The target is a head-tail joining protein, or possibly one domain of it. The binding site combines a loop near its N-terminus with neighbouring strands and loops, and it presents both hydrophobic and charged side chains.

Target sequence: MEKSQFDRYTDGVVKICELKEKKSEFGARISATTKNDLDVIYKLNYQKMSKRVEDIEFAKSESFELTQKIKVRKVKGIKTNNVVLIDGKMHSIKHIDDDGNKNLYLYLQGERELG

The starting design is a 92-residue minibinder that meets this site with two helices: QTPLQRLENELDNLEDELEFYENGGDEEDQDDYAEYQQMMQGLSPQQQRQLRRQYRQHRRRNRKFRKRKRKSLRRRIKIVKRRIIIVIILAS

A model of the two together, with the target as the first chain:
């Protein structure tokens, strides 16, 4: 039948966050452990994507483990050093694939509780 | 992480999600409408009617989806709030 020309993002809400990094004057690398370490820059509906063989091979070639792949509506300013919160759990962004149209695909690694 | 901390974190997450769905997805709707208008350009009257029908169906599906989400989140929030109260009473 007719395919919709409009995307939907029905798996929930994701928060894209920037890490607050000015905490240590000694230059220590401080991992985010609480909400206070994060500034939310976007709240977006997302859709979980199936991991394809090409995705897994890409992650392997880039030396990261692909734990989730998600699709969100295209917005500006998302970077790989941002932190992603899904259901209150932290994920790191290892790759951002812009499909050249209306979607961004985020390749996520890890799943860690906020303290 | 204590059972109470876990419940409080869940409540915070649910309230954040509810706030998102209470805004009605305005940014997504605006983007969808702009795309719809752009796609209309250059179409025949028959194609425009088909696209308009698809767009209206898409809008209805999103409204129903968001309405269901708001109802579900409100119910879940009530449950988590009740459980928090119970945990506090049992710890006293």
């Amino acid at each position: 039948m007719e395919k919709s020309q409009f995307d939907r993002y029905t798996d929930g809400v994701v928060k894209i966050c920037e890490l607050k990094e000015k905490k240590s004057e000694f230059g220590a690398r401080i991992s985010a452990t609480t909400k206070n370490d994060l500034d939310v820059i976007y709240k977006l509906n997302y859709q979980k994507m199936s991991k394809r063989v090409e995705d897994i091979e890409f992650a392997k070639s880039e030396s990261f483990e692909l734990t989730q792949k998600i699709k969100v509506r295209k917005v500006k300013g998302i970077k790989t050093n941002n932190v992603v919160l899904i259901d209150g759990k932290m994920h790191s962004i290892k790759h951002i694939d812009d499909d050249g149209n209306k979607n961004l695909y985020l390749y996520l690694q890890g799943e860690r509780e906020l303290g | 992480q204590t059972p109470l901390q876990r419940l409080e974190n869940e409540l915070d997450n649910l309230e954040d999600e509810l706030e998102f769905y209470e805004n009605g997805g305005d940014e997504e709707d605006q983007d969808d409408y702009a795309e719809y208008q752009q796609m209309m350009q250059g179409l025949s009257p028959q194609q425009q009617r088909q696209l308009r029908r698809q767009y209206r169906q898409h809008r209805r599906r999103n409204r129903k989806f968001r309405k269901r989400k708001r109802k579900s989140l409100r119910r879940r929030i009530k449950i988590v709030k009740r459980r928090i109260i119970i945990v506090i009473i049992l710890a006293s």

All structures and binding effects here come from computation, and none from measurement. Mutated residues always belong to the binder. Each variant is compared with the baseline, the best design so far, which begins as the starting design.

Problem. In the first helix, Glu17 touches target Val13 near the like-charged Asp87, and Phe20 lies against target Val13, Lys43 and Asn45. What does Glu17→Phe + Phe20→Met do?

Solution. Computed binding goes down sharply. The variant has no reliable placement on the target, so there are no new contacts to explain the loss.

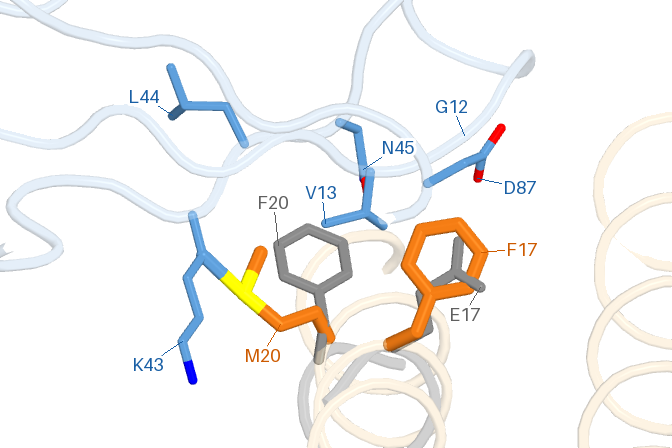
Glu17→Phe + Phe20→Met near target Val13, Lys43, Asn45 and Asp87, with old side chains gray, new ones orange and target residues blue. Dashes in these pictures mark polar contacts in a single prediction; the text counts only contacts that most of the models share.

Problem. Tyr55, in the second helix, rests on target Phe6, while Phe20 covers target Val13. How does Phe20→Met + Tyr55→His fare?

Solution. It is predicted to be very damaging, and the binding position becomes uncertain. Altering two separate hydrophobic contacts at once may remove too much support.

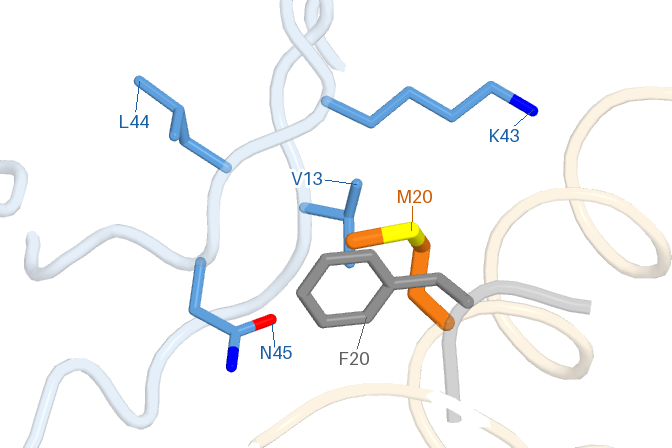
Phe20→Met beside target Val13, Lys43, Leu44 and Asn45.

Problem. Tyr21 touches target Val13 and hydrogen-bonds to Asn45, and Gln54 hydrogen-bonds to target Glu2. What follows from Tyr21→Leu + Gln54→Asn?

Solution. Predicted affinity is far lower, with no dependable model of the complex. Leucine lacks a hydroxyl and asparagine has less reach than glutamine, so either hydrogen bond could be the casualty.

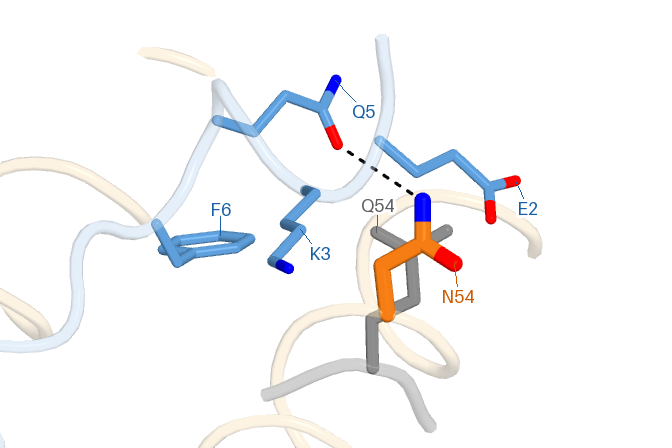
Gln54→Asn with target Glu2, Lys3, Gln5 and Phe6.

Problem. Glu28 lies against target Asn45, and Leu51 against target Phe6. Does Glu28→Asp + Leu51→Ala help or hurt?

Solution. It is expected to hurt. Asp28 forms a salt bridge with target Arg73, but Ala51 makes no lasting contact. The lost hydrophobic cover on Phe6 may outweigh the new charge pair.

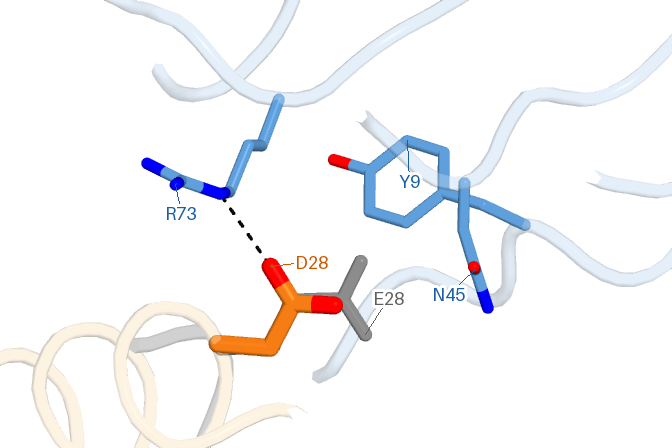
Glu28→Asp with target Tyr9, Asn45 and Arg73.

Problem. Phe20 and Glu28 both touch target Asn45, with Phe20 also reaching Val13 and Lys43. What comes of Phe20→Glu + Glu28→Thr?

Solution. Computed binding goes down steeply, and the binder cannot be placed with confidence. Without new contacts to inspect, the cause stays open.

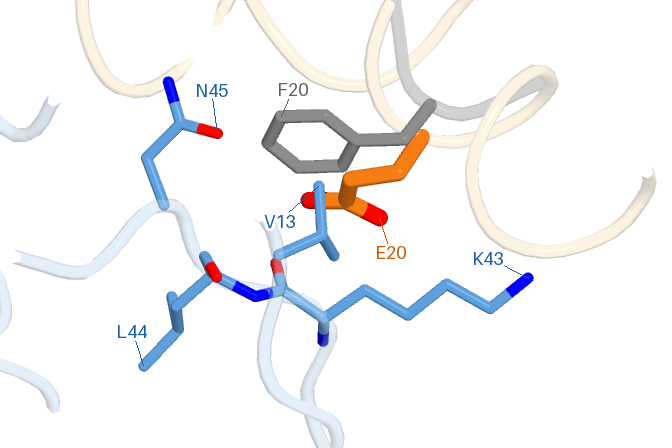
Phe20→Glu near target Val13, Lys43 and Asn45, with the variant superimposed on the baseline's pose.

Problem. Phe20 spans target Val13, Lys43 and Asn45, and Leu51 meets target Phe6. What is the effect of Phe20→Leu + Leu51→Trp?

Solution. Predicted affinity is much lower. Leu20 keeps Val13 and Asn45 but misses Lys43, and Trp51 still meets Phe6. Binder Tyr21 leaves Val13 and binder Met39 leaves target Gln5, suggesting that the changed bulk unsettles the neighbours.

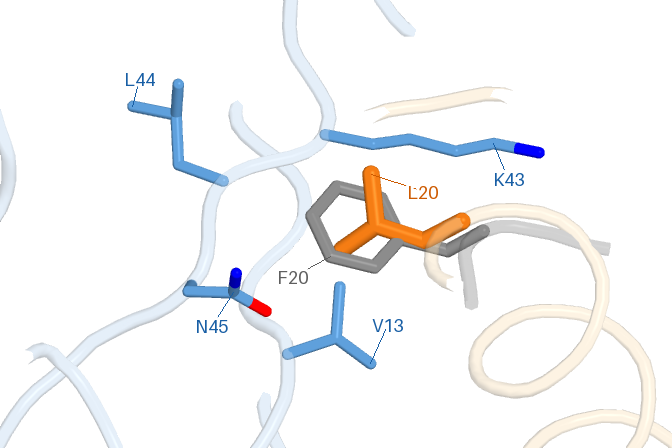
Phe20→Leu with target Val13, Lys43, Leu44 and Asn45.

Problem. Asn13 only grazes target Asp87 and Gly88, while Tyr55 sits on target Phe6. What happens with Asn13→Arg + Tyr55→Ile?

Solution. The pair is predicted to be tolerated, with no real change, and the baseline stays. Arg13 leans on Asp87 and Ile55 retains Phe6. Binder Asp26 gains target Leu44 and Asn45, but binder Asp31 loses its salt bridge to target Arg73 and Leu51 leaves Phe6, so gains and losses may cancel.

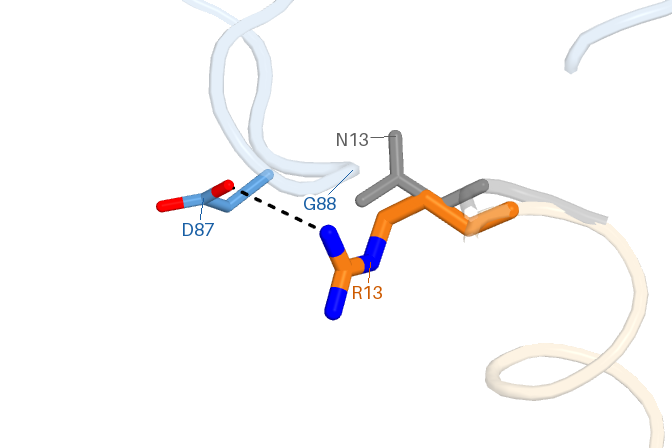
Asn13→Arg beside target Asp87 and Gly88.

Problem. His58, in the second helix, contacts target Phe6 and Arg8. How does His58→Phe compare?

Solution. Computed binding goes down. Phe58 keeps both partners, although binder Arg61 slips off Arg8. The contacts explain little; histidine's smaller, polar ring may simply suit this spot better.

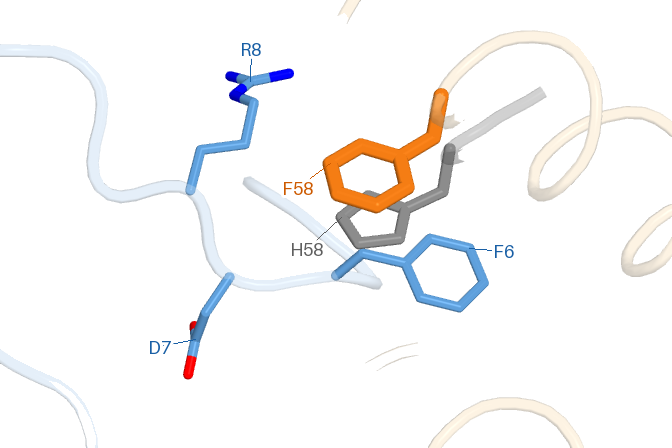
His58→Phe with target Phe6, Asp7 and Arg8.

Problem. Gln54 hydrogen-bonds to target Glu2. What does Gln54→Asp do?

Solution. It is predicted to be advantageous, and the variant becomes the baseline. Asp54 hydrogen-bonds to target Ser4 and the backbone of Gln5, and nestles against Ser4 and Phe6. Binder Leu51 gains Gln5, and the backbone of binder Arg61 bonds to target Arg8. A short carboxylate probably holds this loop well by accepting hydrogen bonds at close range.

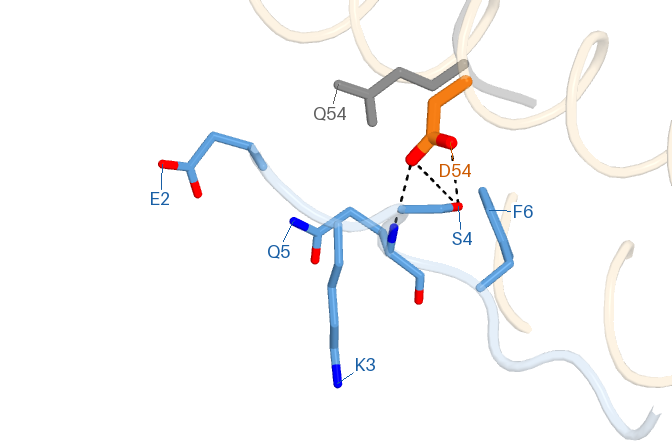
Gln54→Asp with target Glu2, Ser4, Gln5 and Phe6.

Problem. Tyr36, in the first helix, presses on target Phe6. What is expected of Tyr36→Asn?

Solution. It is expected to hurt badly. Asn36 still touches Phe6, but binder Met39 no longer does, and binder Glu28 loses target Asn45 and Arg73. A small amide is probably a poor substitute for a broad ring in enclosing Phe6.

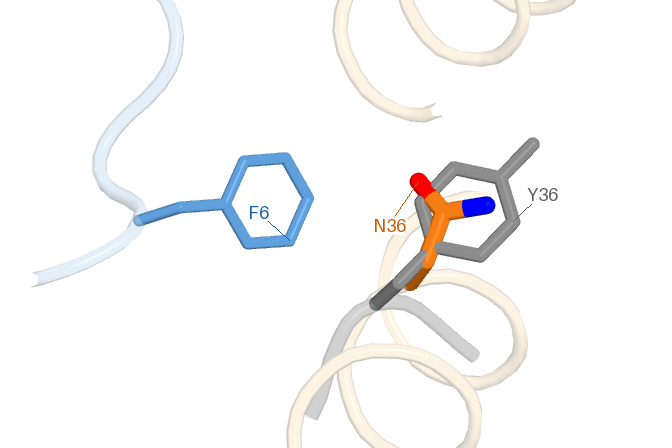
Tyr36→Asn beside target Phe6.

Problem. Tyr36 contacts target Phe6, and Phe65, in the second helix, contacts target Thr10. How does Tyr36→Gln + Phe65→Tyr fare?

Solution. Predicted affinity is far lower. Both contacts persist, and Tyr65 adds a hydrogen bond to the backbone of target Gly12, but binder Asp54 loses its bond to target Ser4. The result fits a need for the ring at 36, though this pair does not isolate it.

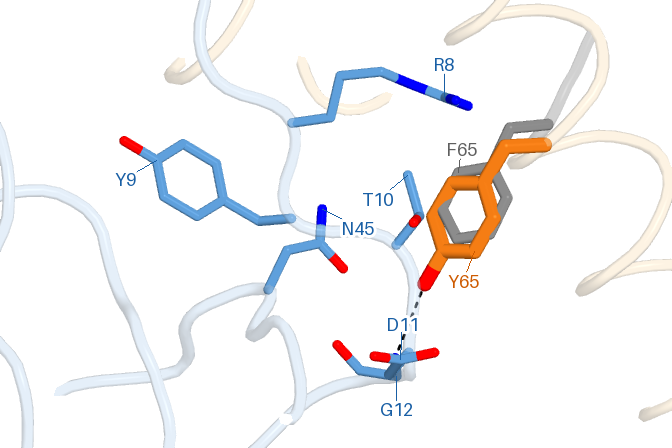
Phe65→Tyr with target Arg8, Thr10, Asp11 and Gly12.

Problem. Glu17 touches target Val13 near Asp87, and Asp31 forms a salt bridge with target Arg73. What follows from Glu17→Asp + Asp31→Leu?

Solution. Computed binding goes up, and both mutations enter the baseline. Asp17 keeps Val13 and gains a salt bridge to target Lys15, though it remains near Asp87. Leu31 lies along Arg73, while binder Asp32 takes up a salt bridge to it. Arginine offers a greasy stem as well as a charged tip, so this arrangement may satisfy both. The credit cannot be divided between the mutations.

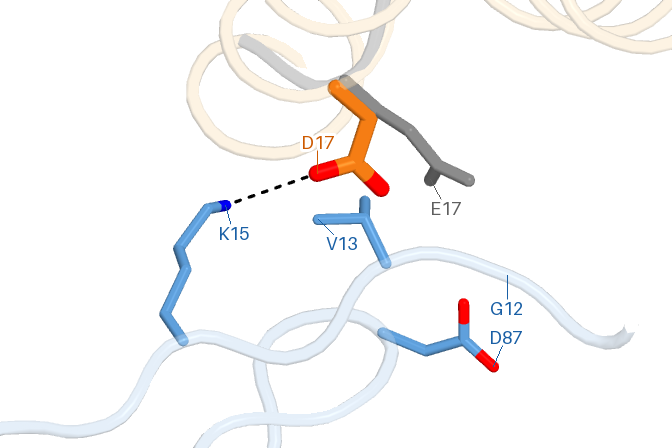
Glu17→Asp with target Val13, Lys15 and Asp87.

Problem. Gly24 has no persistent target contact, and Tyr36 rests on target Phe6. Does Gly24→Asn + Tyr36→Phe help or hurt?

Solution. The pair is predicted to be damaging. Asn24 finds no partner and Phe36 keeps Phe6, while binder Tyr21 loses its hydrogen bonds to target Val13 and Asn45. Either the missing hydroxyl or the loss of glycine's flexibility could be responsible.

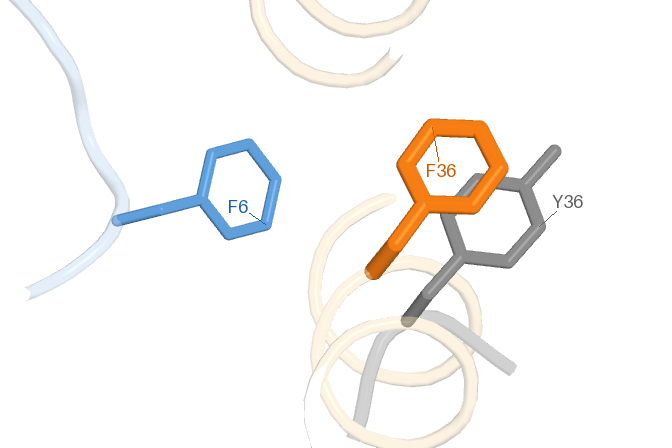
Tyr36→Phe beside target Phe6.

Problem. Asp17 pairs with target Lys15, and Asp54 hydrogen-bonds to target Ser4 and Gln5. What comes of Asp17→Glu + Asp54→Gln?

Solution. Computed binding goes down a long way. Glu17 keeps target Val13 but loses the salt bridge, and Gln54 merely touches target Phe6. Both side chains are longer by a carbon, which suggests that reach matters, although position 54 also loses its charge.

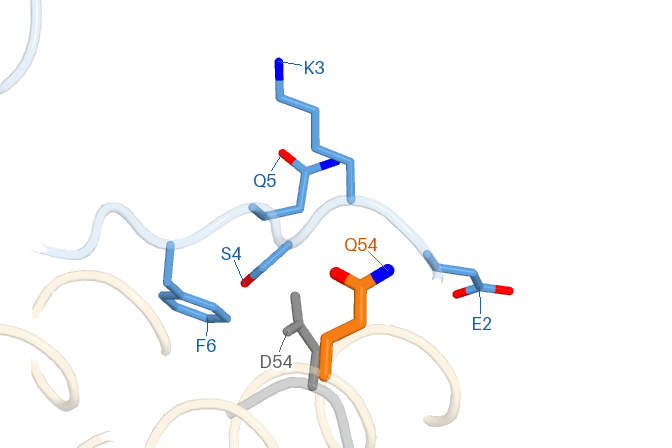
Asp54→Gln with target Glu2, Ser4, Gln5 and Phe6.

Problem. Phe20 lies across target Val13, Lys43, Leu44 and Asn45, and Phe65 touches target Thr10. What does Phe20→Asp + Phe65→Ala do?

Solution. Predicted affinity is higher, and this variant becomes the baseline. Asp20 still touches Val13 and Lys43, and forms salt bridges with target Lys15 and Lys43. Ala65 keeps Thr10, while binder Tyr21 now also meets Thr10 and bonds to its backbone. Charge pairing may repay the lost ring at 20, and alanine may make room for Tyr21. The earlier glutamate at 20 had a different partner mutation and baseline, so it is not a clean comparison.

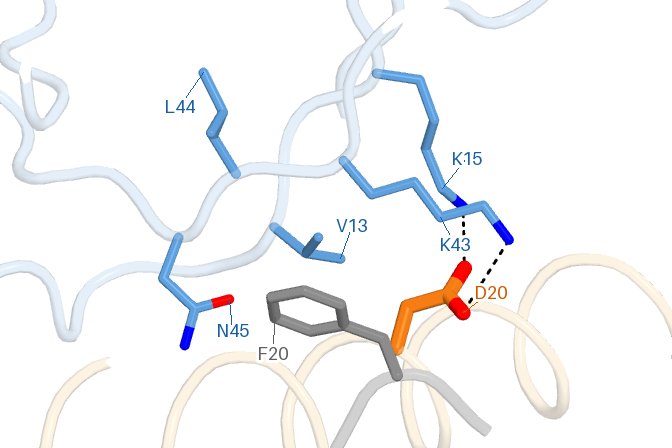
Phe20→Asp with target Val13, Lys15, Lys43 and Asn45.

Problem. Leu31 lies along target Arg73, and Tyr55 against target Phe6. What is the effect of Leu31→Ile + Tyr55→Leu?

Solution. It is expected to hurt severely, and no trustworthy pose emerges. Isoleucine at 55 was tolerated in an earlier pair, so the missing ring is not a sufficient explanation. Side-chain shape at either position may matter.

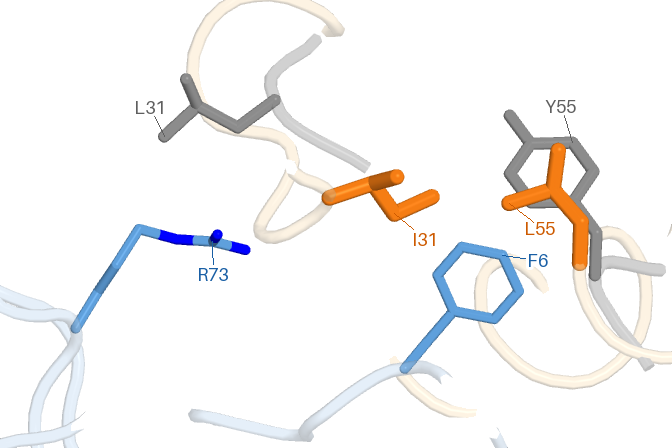
Leu31→Ile + Tyr55→Leu near target Arg73 and Phe6, with the variant superimposed on the baseline's pose.

Problem. Asp17 touches target Val13 and pairs with Lys15, but sits near the like-charged Asp87. How does Asp17→Phe fare?

Solution. It is predicted to be highly damaging. Phe17 lies against target Asp87 and Gly88, giving up Val13 and Lys15, and binder Asp20 and Tyr21 lose contacts too. The salt bridge and a compact fit appear to be worth more than relief from repulsion.

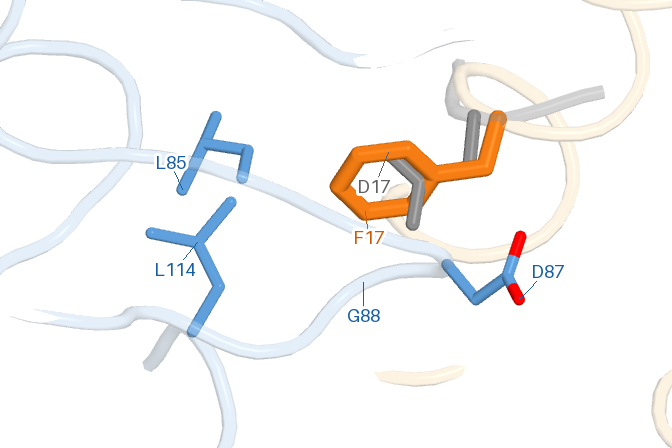
Asp17→Phe near target Leu85, Asp87, Gly88 and Leu114, with the old binder superimposed on the new pose.

Problem. Glu28 touches target Tyr9 and forms a salt bridge with Arg73, while His58 touches target Phe6. What happens with Glu28→His + His58→Tyr?

Solution. Computed binding goes down heavily. His28 spreads over target Tyr9, Leu44, Asn45 and Arg73 without a salt bridge, and Tyr58 meets Phe6 and Tyr9. The binder shifts, taking Asp17 and Asp20 off target Val13. The new local contacts probably come at the cost of the overall fit.

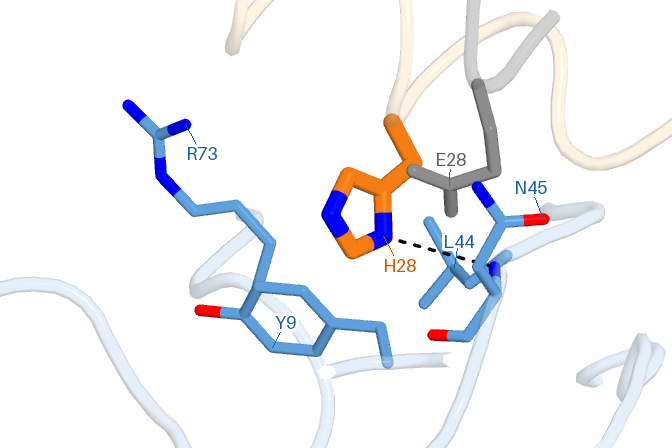
Glu28→His near target Tyr9, Leu44, Asn45 and Arg73, with the old binder superimposed on the new pose.

Problem. Tyr21 contacts target Thr10, Gly12, Val13 and Asn45, and Glu28 pairs with target Arg73. What follows from Tyr21→Asp + Glu28→Phe?

Solution. Predicted affinity is far lower, and the model settles on no clear arrangement. Removing a broadly connected ring together with a salt bridge is a plausible cause.

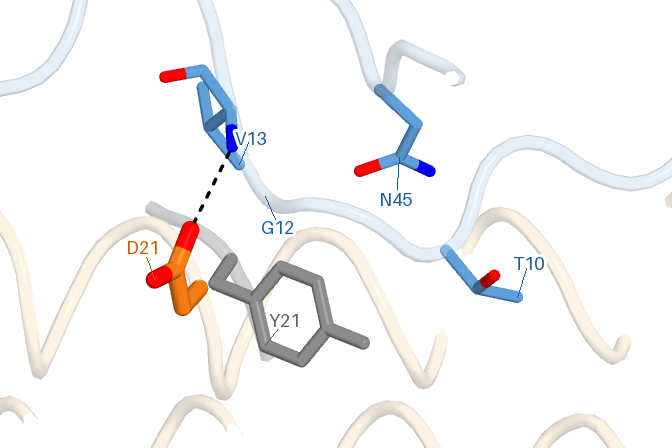
Tyr21→Asp with target Thr10, Gly12, Val13 and Asn45.

The best design overall carries Glu17→Asp + Phe20→Asp + Asp31→Leu + Gln54→Asp + Phe65→Ala. Its predicted binding is far better than the starting design's, and its interface is modelled with confidence.

Final sequence: QTPLQRLENELDNLEDDLEDYENGGDEEDQLDYAEYQQMMQGLSPQQQRQLRRDYRQHRRRNRKARKRKRKSLRRRIKIVKRRIIIVIILAS

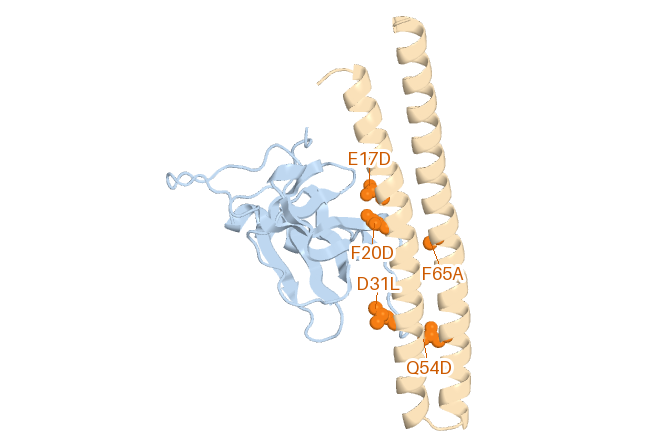
The whole final complex, with the target pale blue, the binder pale orange and side chains that differ from the start shown as orange spheres.

The predictions favor a binder that encloses target Phe6 with Tyr36, Met39, Leu51, Tyr55 and His58, and holds the adjoining Ser4 and Gln5 with a short hydrogen-bond acceptor, Asp54. They favor aspartates at binder positions 17 and 20 facing target Lys15 and Lys43, and tyrosine at 21 across target Thr10 to Val13, with a small residue at 65. Target Arg73 is best served by leucine at binder position 31 and acids at 28, 32 and 35. Of the adopted mutations, only Gln54→Asp is shown to help on its own.

The predictions discourage phenylalanine at 17 or 58, a small amide at 36, and lengthening the aspartates at 17 and 54 together. Paired variants also caution against replacing Tyr21, Glu28 or Leu51. Above all, they favor side chains whose length and charge preserve their neighbours' contacts.